User: The target is small ribosomal subunit protein bS6 from Ruthia magnifica subsp. Calyptogena magnifica.

Target sequence: MRHYEITLIVHPDQSAQVGTMMEKYKEIITTGGGKIHRKEDWGRKHLAYPIKKIYKAHYLMMNIECDQEVLDKLNYNFRFNDAILRNLIISEDGVITTPSIMMANKDKEKGRS

Starting antibody Fv, numbered sequentially along each chain: VH: EVQLVQSGAEVKKPGSSVKVSCKASGGTLSNYFISWVRQAPGQGLEWMGVIDARDGDTNYAQKFQGRVTITADESTSTAYMELSSLRSEDTAVYYCARTAVVLRSGSGYDYWGQGTLVTVSS VL: NFMLTQPHSVSESPGKTVTISCTRSSGDIGIRYVQWYQQRPGSAPTTVIYDDDQRPSGVPDRFSGSIDSSSNSASLTISGLKTEDEADYYCQSSDDSGTIRVFGGGTKLTVL

Predicted starting complex, target first:
């Protein structure tokens, strides 16, 4: 079992579906013997650069513990979900449960309205 | 550990082109933006442009529009910057730099290449 | 189409505090995040502040960033100055759409 931090950026038109997506990923993780230690919904934020003329996306983050089989299944699901614009998976040294700085700054927004 | 490794120094004549490479070692370009920034001798940093390494979409600074072409090859984890119609004022160190696509607007670069000196002289 | 203006040079003694300003010529400094980069001679830049006021892992807490909306500027503050802080410092922001990046002209910090 290894620890990962996963960030997803979801097409803004799919913001209403992020709850269903996260339940799907929770099922994949827990069925494979993994655990979710932190799960955050950052809401809609401006992208670092536009992707396909999209300037904002819905940001989701989770810290998980899983084996490689679960991680491979997650990667497959992210790749073939058209609503997920991009993802990033980073290895971590251990469990992280404290709220991220993004939750403290959740109402702060940059960019044109 | 990720490193951005750039191609070696180049000496070019005015009017020619240069193509600098930037390879991600120990990592990938997938889900990253790759930017190119140059620095003339004794001068500051100047942003040239950016590529979305997955989709190939680019944005260039107006000054370089029409002369710069940024490309990426996801299969080799390598980005390229080509500058054409070289002039003596294009003599500079050229850096590549990386930003994760999941970062918020305006976020900084997590890794920089070592720089590539391009000297334009007749 | 805007500039970020920094002082050309600043100097201060070891142990003291220096502030480097970064003023946006048009549009609101607060609409996009500001980054700060340190560049030692012969080296690539490194990030010391991102997203206005956040430090990357490994950057000492004596480095801090701030935004002043009234002067339309960002600031990098370095307290407890050390001789190893002697470097060039660049601020960076983006245009209002986030598609291009703009660097400040740079500030040479001398620690005397």
């Amino acid at each position: 079992m290894r620890h990962y931090e996963i960030t997803l950026i979801v097409h803004p038109d799919q913001s209403a579906q992020v709850g269903t997506m996260m339940e799907k990923y929770k099922e994949i993780i827990t069925t494979g013997g993994g655990k979710i230690h932190r799960k955050e919904d950052w809401g809609r934020k401006h992208l670092a650069y536009p992707i396909k003329k999209i300037y904002k996306a819905h940001y989701l983050m989770m810290n998980i513990e899983c084996d490689q089989e679960v991680l491979d299944k997650l990667n497959y699901n992210f790749r073939f979900n058209d609503a997920i614009l991009r993802n990033l998976i980073i290895s971590e040294d251990g469990v992280i449960t404290t709220p991220s700085i993004m939750m403290a700054n959740k109402d702060k927004e940059k960019g044109r309205s | 550990e990720v490193q951005l490794v750039q191609s070696g120094a180049e000496v070019k004549k005015p009017g020619s082109s240069v193509k600098v490479s930037c390879k991600a070692s120990g990592g990938t370009l997938s889900n990253y933006f790759i930017s190119w920034v140059r620095q003339a001798p004794g001068q500051g940093l100047e942003w040239m442009g950016v590529i979305d390494a997955r989709d190939g979409d680019t944005n260039y600074a107006q000054k370089f529009q029409g002369r710069v072409t940024i490309t990426a090859d996801e299969s080799t984890s390598t980005a390229y910057m080509e500058l054409s119609s070289l002039r003596s004022e294009d003599t500079a160190v050229y850096y590549c730099a990386r930003t994760a696509v999941v970062l918020r607007s305006g976020s900084g670069y997590d890794y920089w290449g070592q720089g590539t000196l391009v000297t334009v002289s007749s | 189409n805007f500039m970020l203006t920094q002082p050309h040079s600043v100097s201060e003694s070891p142990g003291k505090t220096v502030t480097i300003s970064c003023t946006r010529s048009s549009g609101d400094i607060g609409i996009r995040y500001v980054q700060w980069y340190q560049q030692r001679p012969g080296s690539a830049p490194t990030t010391v502040i991102y997203d206005d006021d956040q430090r990357p892992s490994g950057v000492p807490d004596r480095f801090s960033g701030s935004i002043d909306s009234s002067s339309n500027s960002a600031s990098l503050t370095i307290s407890g100055l050390k001789t190893e802080d002697e470097a060039d410092y660049y601020c960076q922001s983006s245009d209002d759409s986030g598609t291009i990046r703009v660097f400040g002209g740079g500030t040479k910090l001398t620690v005397l």

Advisor: All structures and binding outcomes here are computed predictions, not laboratory measurements.

User: Is light Ile31Gly with light Gln54Trp expected to enhance or reduce affinity?

Advisor: It is expected to do neither, so the parent sequence stays. Light 31 loses its packing and backbone hydrogen bond with target Gly111, while the tryptophan settles against target Ile101 and Asn105, perhaps compensating.

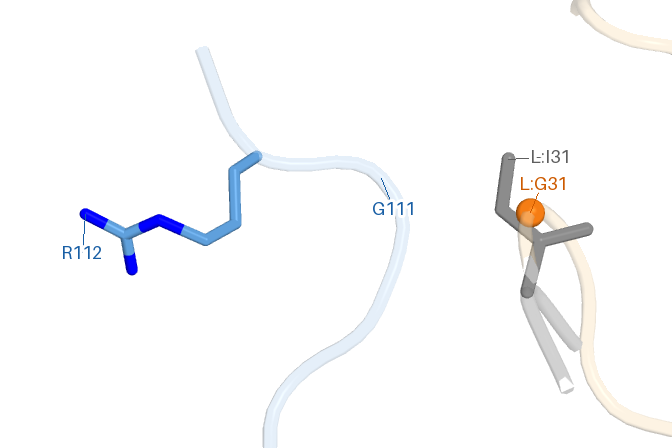
Light Ile31Gly near target Gly111 and Arg112, with the old side chain gray, the new orange and target residues blue. These views use one predicted model apiece and draw its polar contacts as dashes; the description keeps to bonds found in a majority of the models.

User: Does heavy Arg54Glu with heavy Val101Ser retain, exceed or fall short of the parent sequence's binding?

Advisor: Predicted binding falls far short. Both original residues lie against target Arg86, but the mutant cannot be placed reliably, so its contacts are unknown.

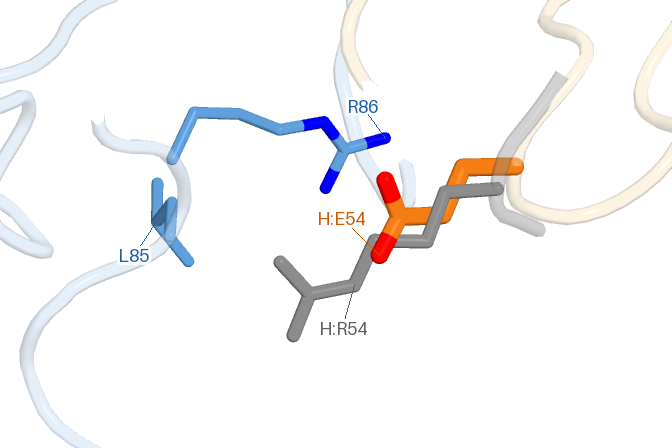
Heavy Arg54Glu near target Leu85 and Arg86.

User: What's the binding outcome of heavy Val101Thr with light Arg32Glu, Tyr33Asn and Asp96Ser?

Advisor: No meaningful shift is predicted. Threonine, branched like valine, still rests on target Arg86. Light Asn33 adds a hydrogen bond to target Lys110, possibly offsetting looser contact at light 32 and the lost salt bridge from light 96 to target Arg112.

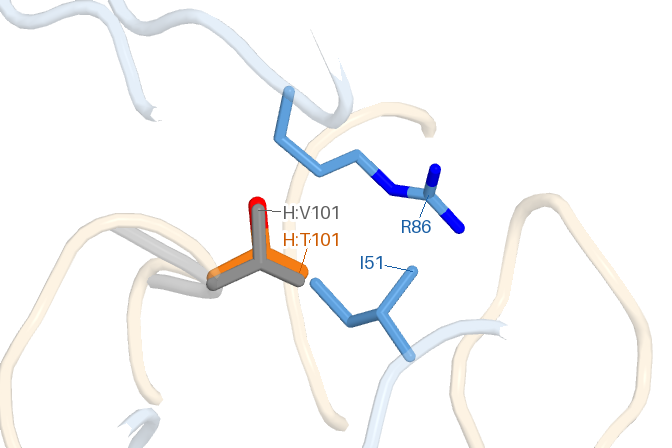
Heavy Val101Thr near target Ile51 and Arg86.

User: Is complex formation favoured or disfavoured by heavy Phe33Met and Ser105Leu with light Arg32Tyr and Asp52Gln?

Advisor: Neither, as modelled. Heavy Met33 keeps target Tyr49 but loses Ala48 and Ile51, while heavy 105 and light 52 release target His46 and Lys110, respectively. Light Tyr32 against target Arg112 and a salt bridge from heavy Asp57 to target Lys52 may compensate.

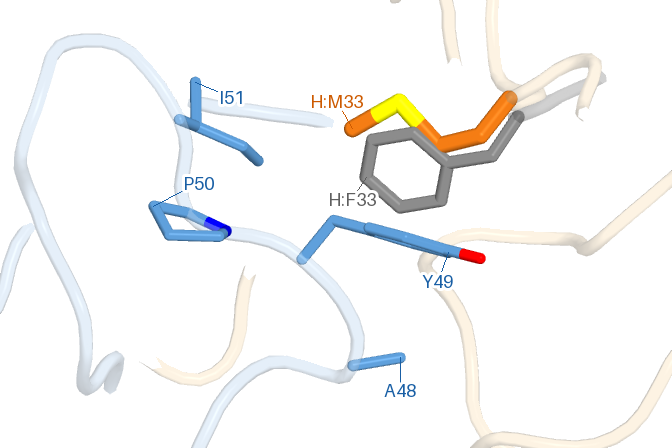
Heavy Phe33Met near target Ala48, Tyr49 and Ile51.

User: Is heavy Val102Met expected to be affinity-enhancing or affinity-reducing?

Advisor: It is expected to be neither. The longer side chain keeps target Thr7, Asn87 and Leu88 and reaches Ile9 and Arg86. However, heavy Leu103 loses its backbone hydrogen bond to target Tyr59, which may help cancel the gain.

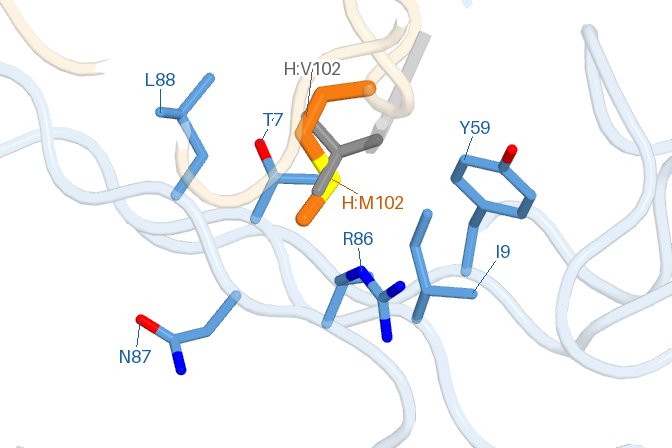
Heavy Val102Met near target Thr7, Ile9 and Leu88.

User: Does heavy Arg54Glu alone retain, exceed or fall short of the parent sequence's binding?

Advisor: It falls slightly short in the prediction. Glutamate still touches target Arg86 and removes a like-charge pairing, so local charge doesn't explain the decline. The earlier double mutant's much larger loss implicates heavy Val101Ser, alone or in combination.

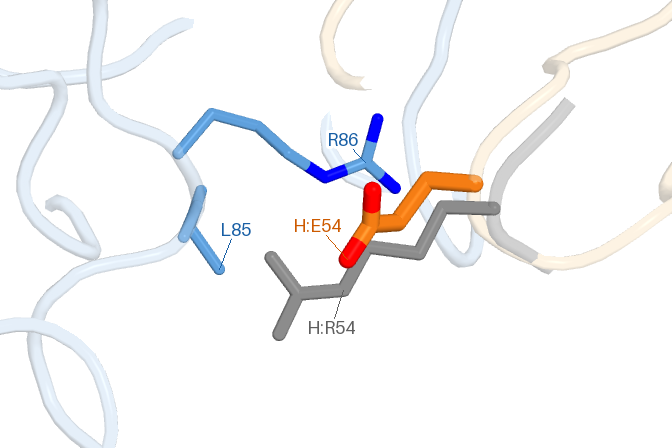
Heavy Arg54Glu beside target Leu85 and Arg86.

User: What's the binding outcome of heavy Arg54Lys and Tyr109Arg with light Arg32Asn and Asp53Asn?

Advisor: A large predicted improvement, making this the parent sequence. Heavy 109, which only grazed target Tyr49, now meets target Ala48 and hydrogen-bonds to the His46 backbone, a role suited to arginine's long reach. Light 32 trades packing on target Gly111 for a backbone hydrogen bond to Arg112. Heavy Lys54 stays beside target Arg86, and light 53 still lacks a lasting contact. The binder also shifts position, and no single substitution can take the credit.

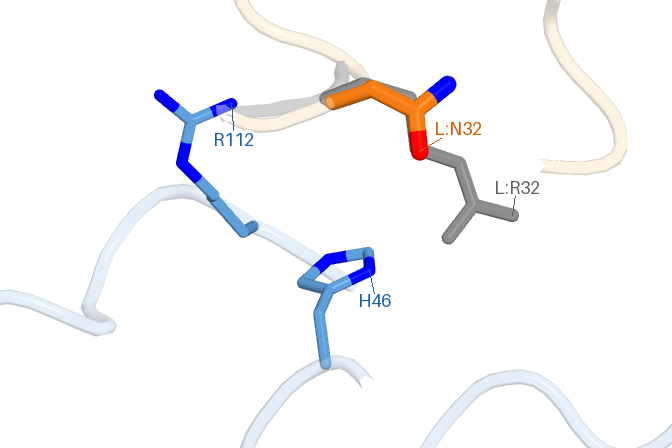
Light Arg32Asn near target His46 and Arg112, with the old binder laid onto the new pose.

User: Do heavy Phe33Ile, Val101Gln and Arg109Met with light Ile29Phe favour or disfavour complex formation?

Advisor: They strongly disfavour it in the model. The binder shifts, heavy Ile33 keeps only target Tyr49, and heavy Met109 loses target His46 and Ala48. These losses apparently outweigh new hydrogen bonds from heavy Gln101 to target Ala48 and Arg86, and from the light Phe29 backbone to target Lys110.

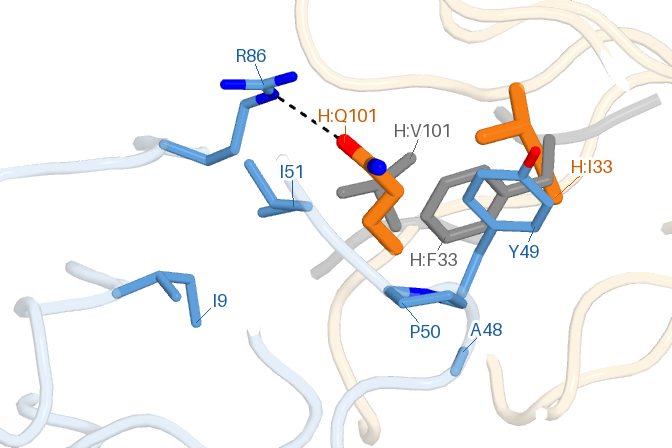
Heavy Val101Gln and Phe33Ile near target Ala48, Tyr49, Ile51 and Arg86.

User: Does the mutant with light Gly30Met, Asn32Gln, Gly98Phe and Arg101Met match, exceed or fall short of the parent sequence?

Advisor: Its computed binding falls far short, with no dependable placement. In the parent sequence, light 30 and 32 make backbone hydrogen bonds to target Arg112, and light Arg101 holds target Tyr49. Phenylalanine replacing tiny light Gly98 might crowd that tyrosine's loop, but this is conjecture.

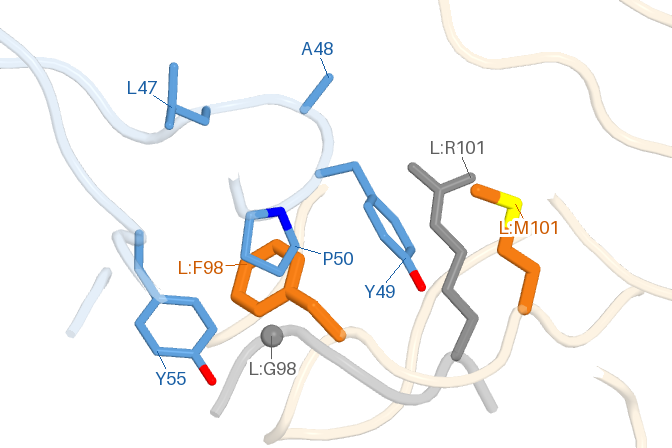
Light Gly98Phe and Arg101Met near target Ala48, Tyr49 and Pro50.

User: Should heavy Val102Ile with light Asp96Glu enhance or reduce affinity?

Advisor: Slight enhancement is expected, and both enter the parent sequence. Isoleucine keeps target Thr7, Ile9, Arg86 and Leu88 and adds Asn87. Neither residue at light 96 has a stable contact here, so fuller packing against the target's strands is the likelier cause.

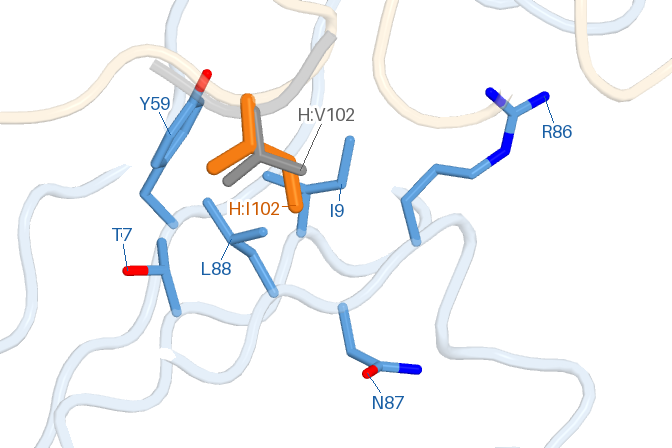
Heavy Val102Ile near target Thr7, Ile9, Asn87 and Leu88.

User: What's the binding outcome of light Gln54His?

Advisor: No meaningful shift is computed. Where glutamine had no regular partner, histidine hydrogen-bonds to target Asn105 and leans on Lys108. As with tryptophan earlier, extra contact with this helix seems to add little.

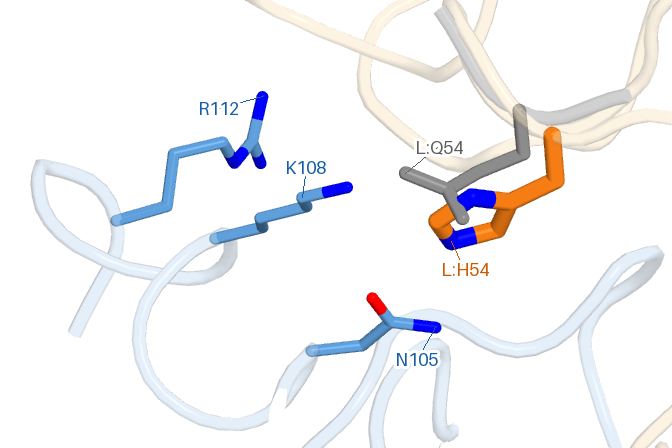
Light Gln54His near target Asn105 and Lys108.

User: Is complex formation favoured or disfavoured by light Ser94Tyr?

Advisor: Neither; predicted formation is essentially unaffected. Unlike serine, the ring reaches target Tyr49, but light Arg101 loses its hydrogen bond to the target Ala48 backbone, possibly an even trade.

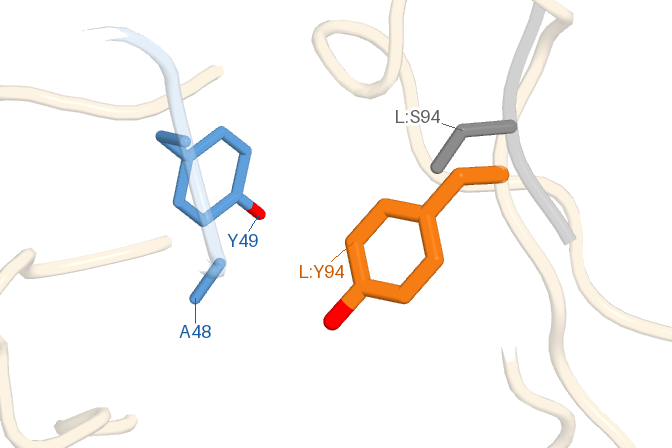
Light Ser94Tyr near target Ala48 and Tyr49.

User: Is light Arg101Lys expected to raise or lower affinity?

Advisor: It is expected to raise it, and joins the parent sequence. Lysine keeps the hydrogen bond to the target Ala48 backbone and still lies against target Tyr49, though without hydrogen-bonding to it. Light Ser97 now meets target Tyr55, so the slimmer cation may let the binder's loop settle better.

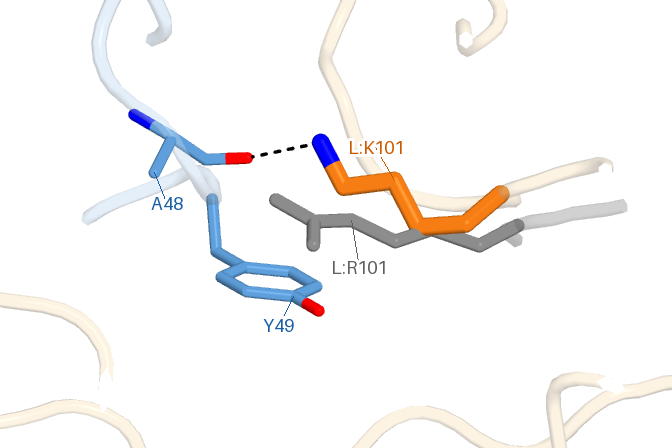
Light Arg101Lys near target Ala48 and Tyr49.

User: Does heavy Lys54Asp with heavy Ser105Tyr retain, exceed or fall short of the parent sequence's binding?

Advisor: It is predicted to fall short. Aspartate turns a like-charge pairing with target Arg86 into a salt bridge, and tyrosine hydrogen-bonds to target Glu5 and covers residues serine only brushed, including target Trp42. Lost contacts elsewhere with target Leu88, Asn105 and Tyr55 may outweigh these gains.

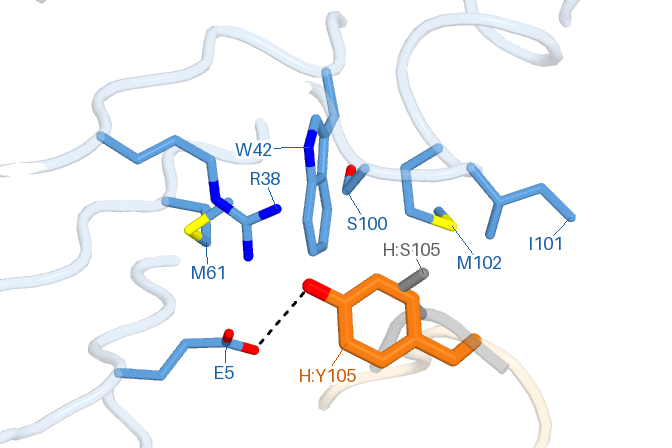
Heavy Ser105Tyr near target Glu5, Trp42 and Met102.

User: What's the binding outcome of heavy Asn31Asp, Ile102Val and Arg104Lys with light Glu96Asp?

Advisor: A predicted reduction. Contacts at heavy 31 and 102 are unchanged, but heavy Lys104 keeps only target Ile90, losing Leu88 and salt bridges to Glu5 and Glu92. Light Asp96 loses glutamate's hydrogen bond and packing with target Tyr55. Both keep their charge, so reach and shape probably matter.

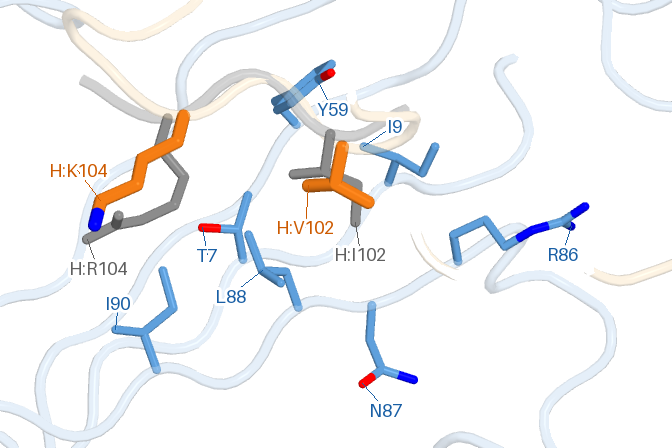
Heavy Ile102Val and Arg104Lys near target Thr7, Leu88 and Ile90.

User: Which design is best overall, and what does this target want?

Advisor: The best carries heavy Arg54Lys, Val102Ile and Tyr109Arg with light Arg32Asn, Asp53Asn, Asp96Glu and Arg101Lys. Its predicted binding is far better than the starting design's, with a confidently modelled interface.

Final sequence: VH: EVQLVQSGAEVKKPGSSVKVSCKASGGTLSNYFISWVRQAPGQGLEWMGVIDAKDGDTNYAQKFQGRVTITADESTSTAYMELSSLRSEDTAVYYCARTAVILRSGSGRDYWGQGTLVTVSS VL: NFMLTQPHSVSESPGKTVTISCTRSSGDIGINYVQWYQQRPGSAPTTVIYDDNQRPSGVPDRFSGSIDSSSNSASLTISGLKTEDEADYYCQSSDESGTIKVFGGGTKLTVL

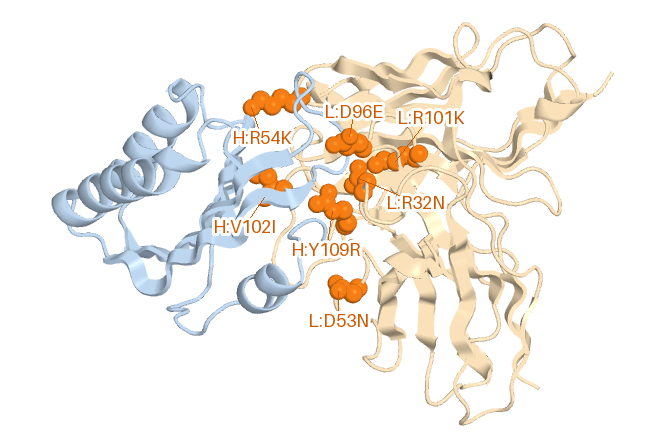
The final complex, with the target pale blue, the binder pale orange and side chains differing from the start as orange spheres.

The predictions favour surrounding target Tyr49 with hydrophobic heavy Phe33, Trp47 and Val50, plus lysine at light 101. Along the target's strands, they favour compact branching at heavy 101, isoleucine at heavy 102 and arginine at heavy 104, with heavy Asp52 and Asp55 pairing with target Arg86. Light Glu96 reaches target Tyr55, while light Asn32, Tyr33 and Asp52 hold target Lys110. Heavy Arg109 accompanies the largest gain, though it is not among the final contacts.

They argue against acids at heavy 54 and, less certainly because the substitutions come in groups, against serine or glutamine at heavy 101 and bulk at light 98 combined with an uncharged light 101. Added contacts alone, as at light 54 and 94, do not ensure better predicted binding.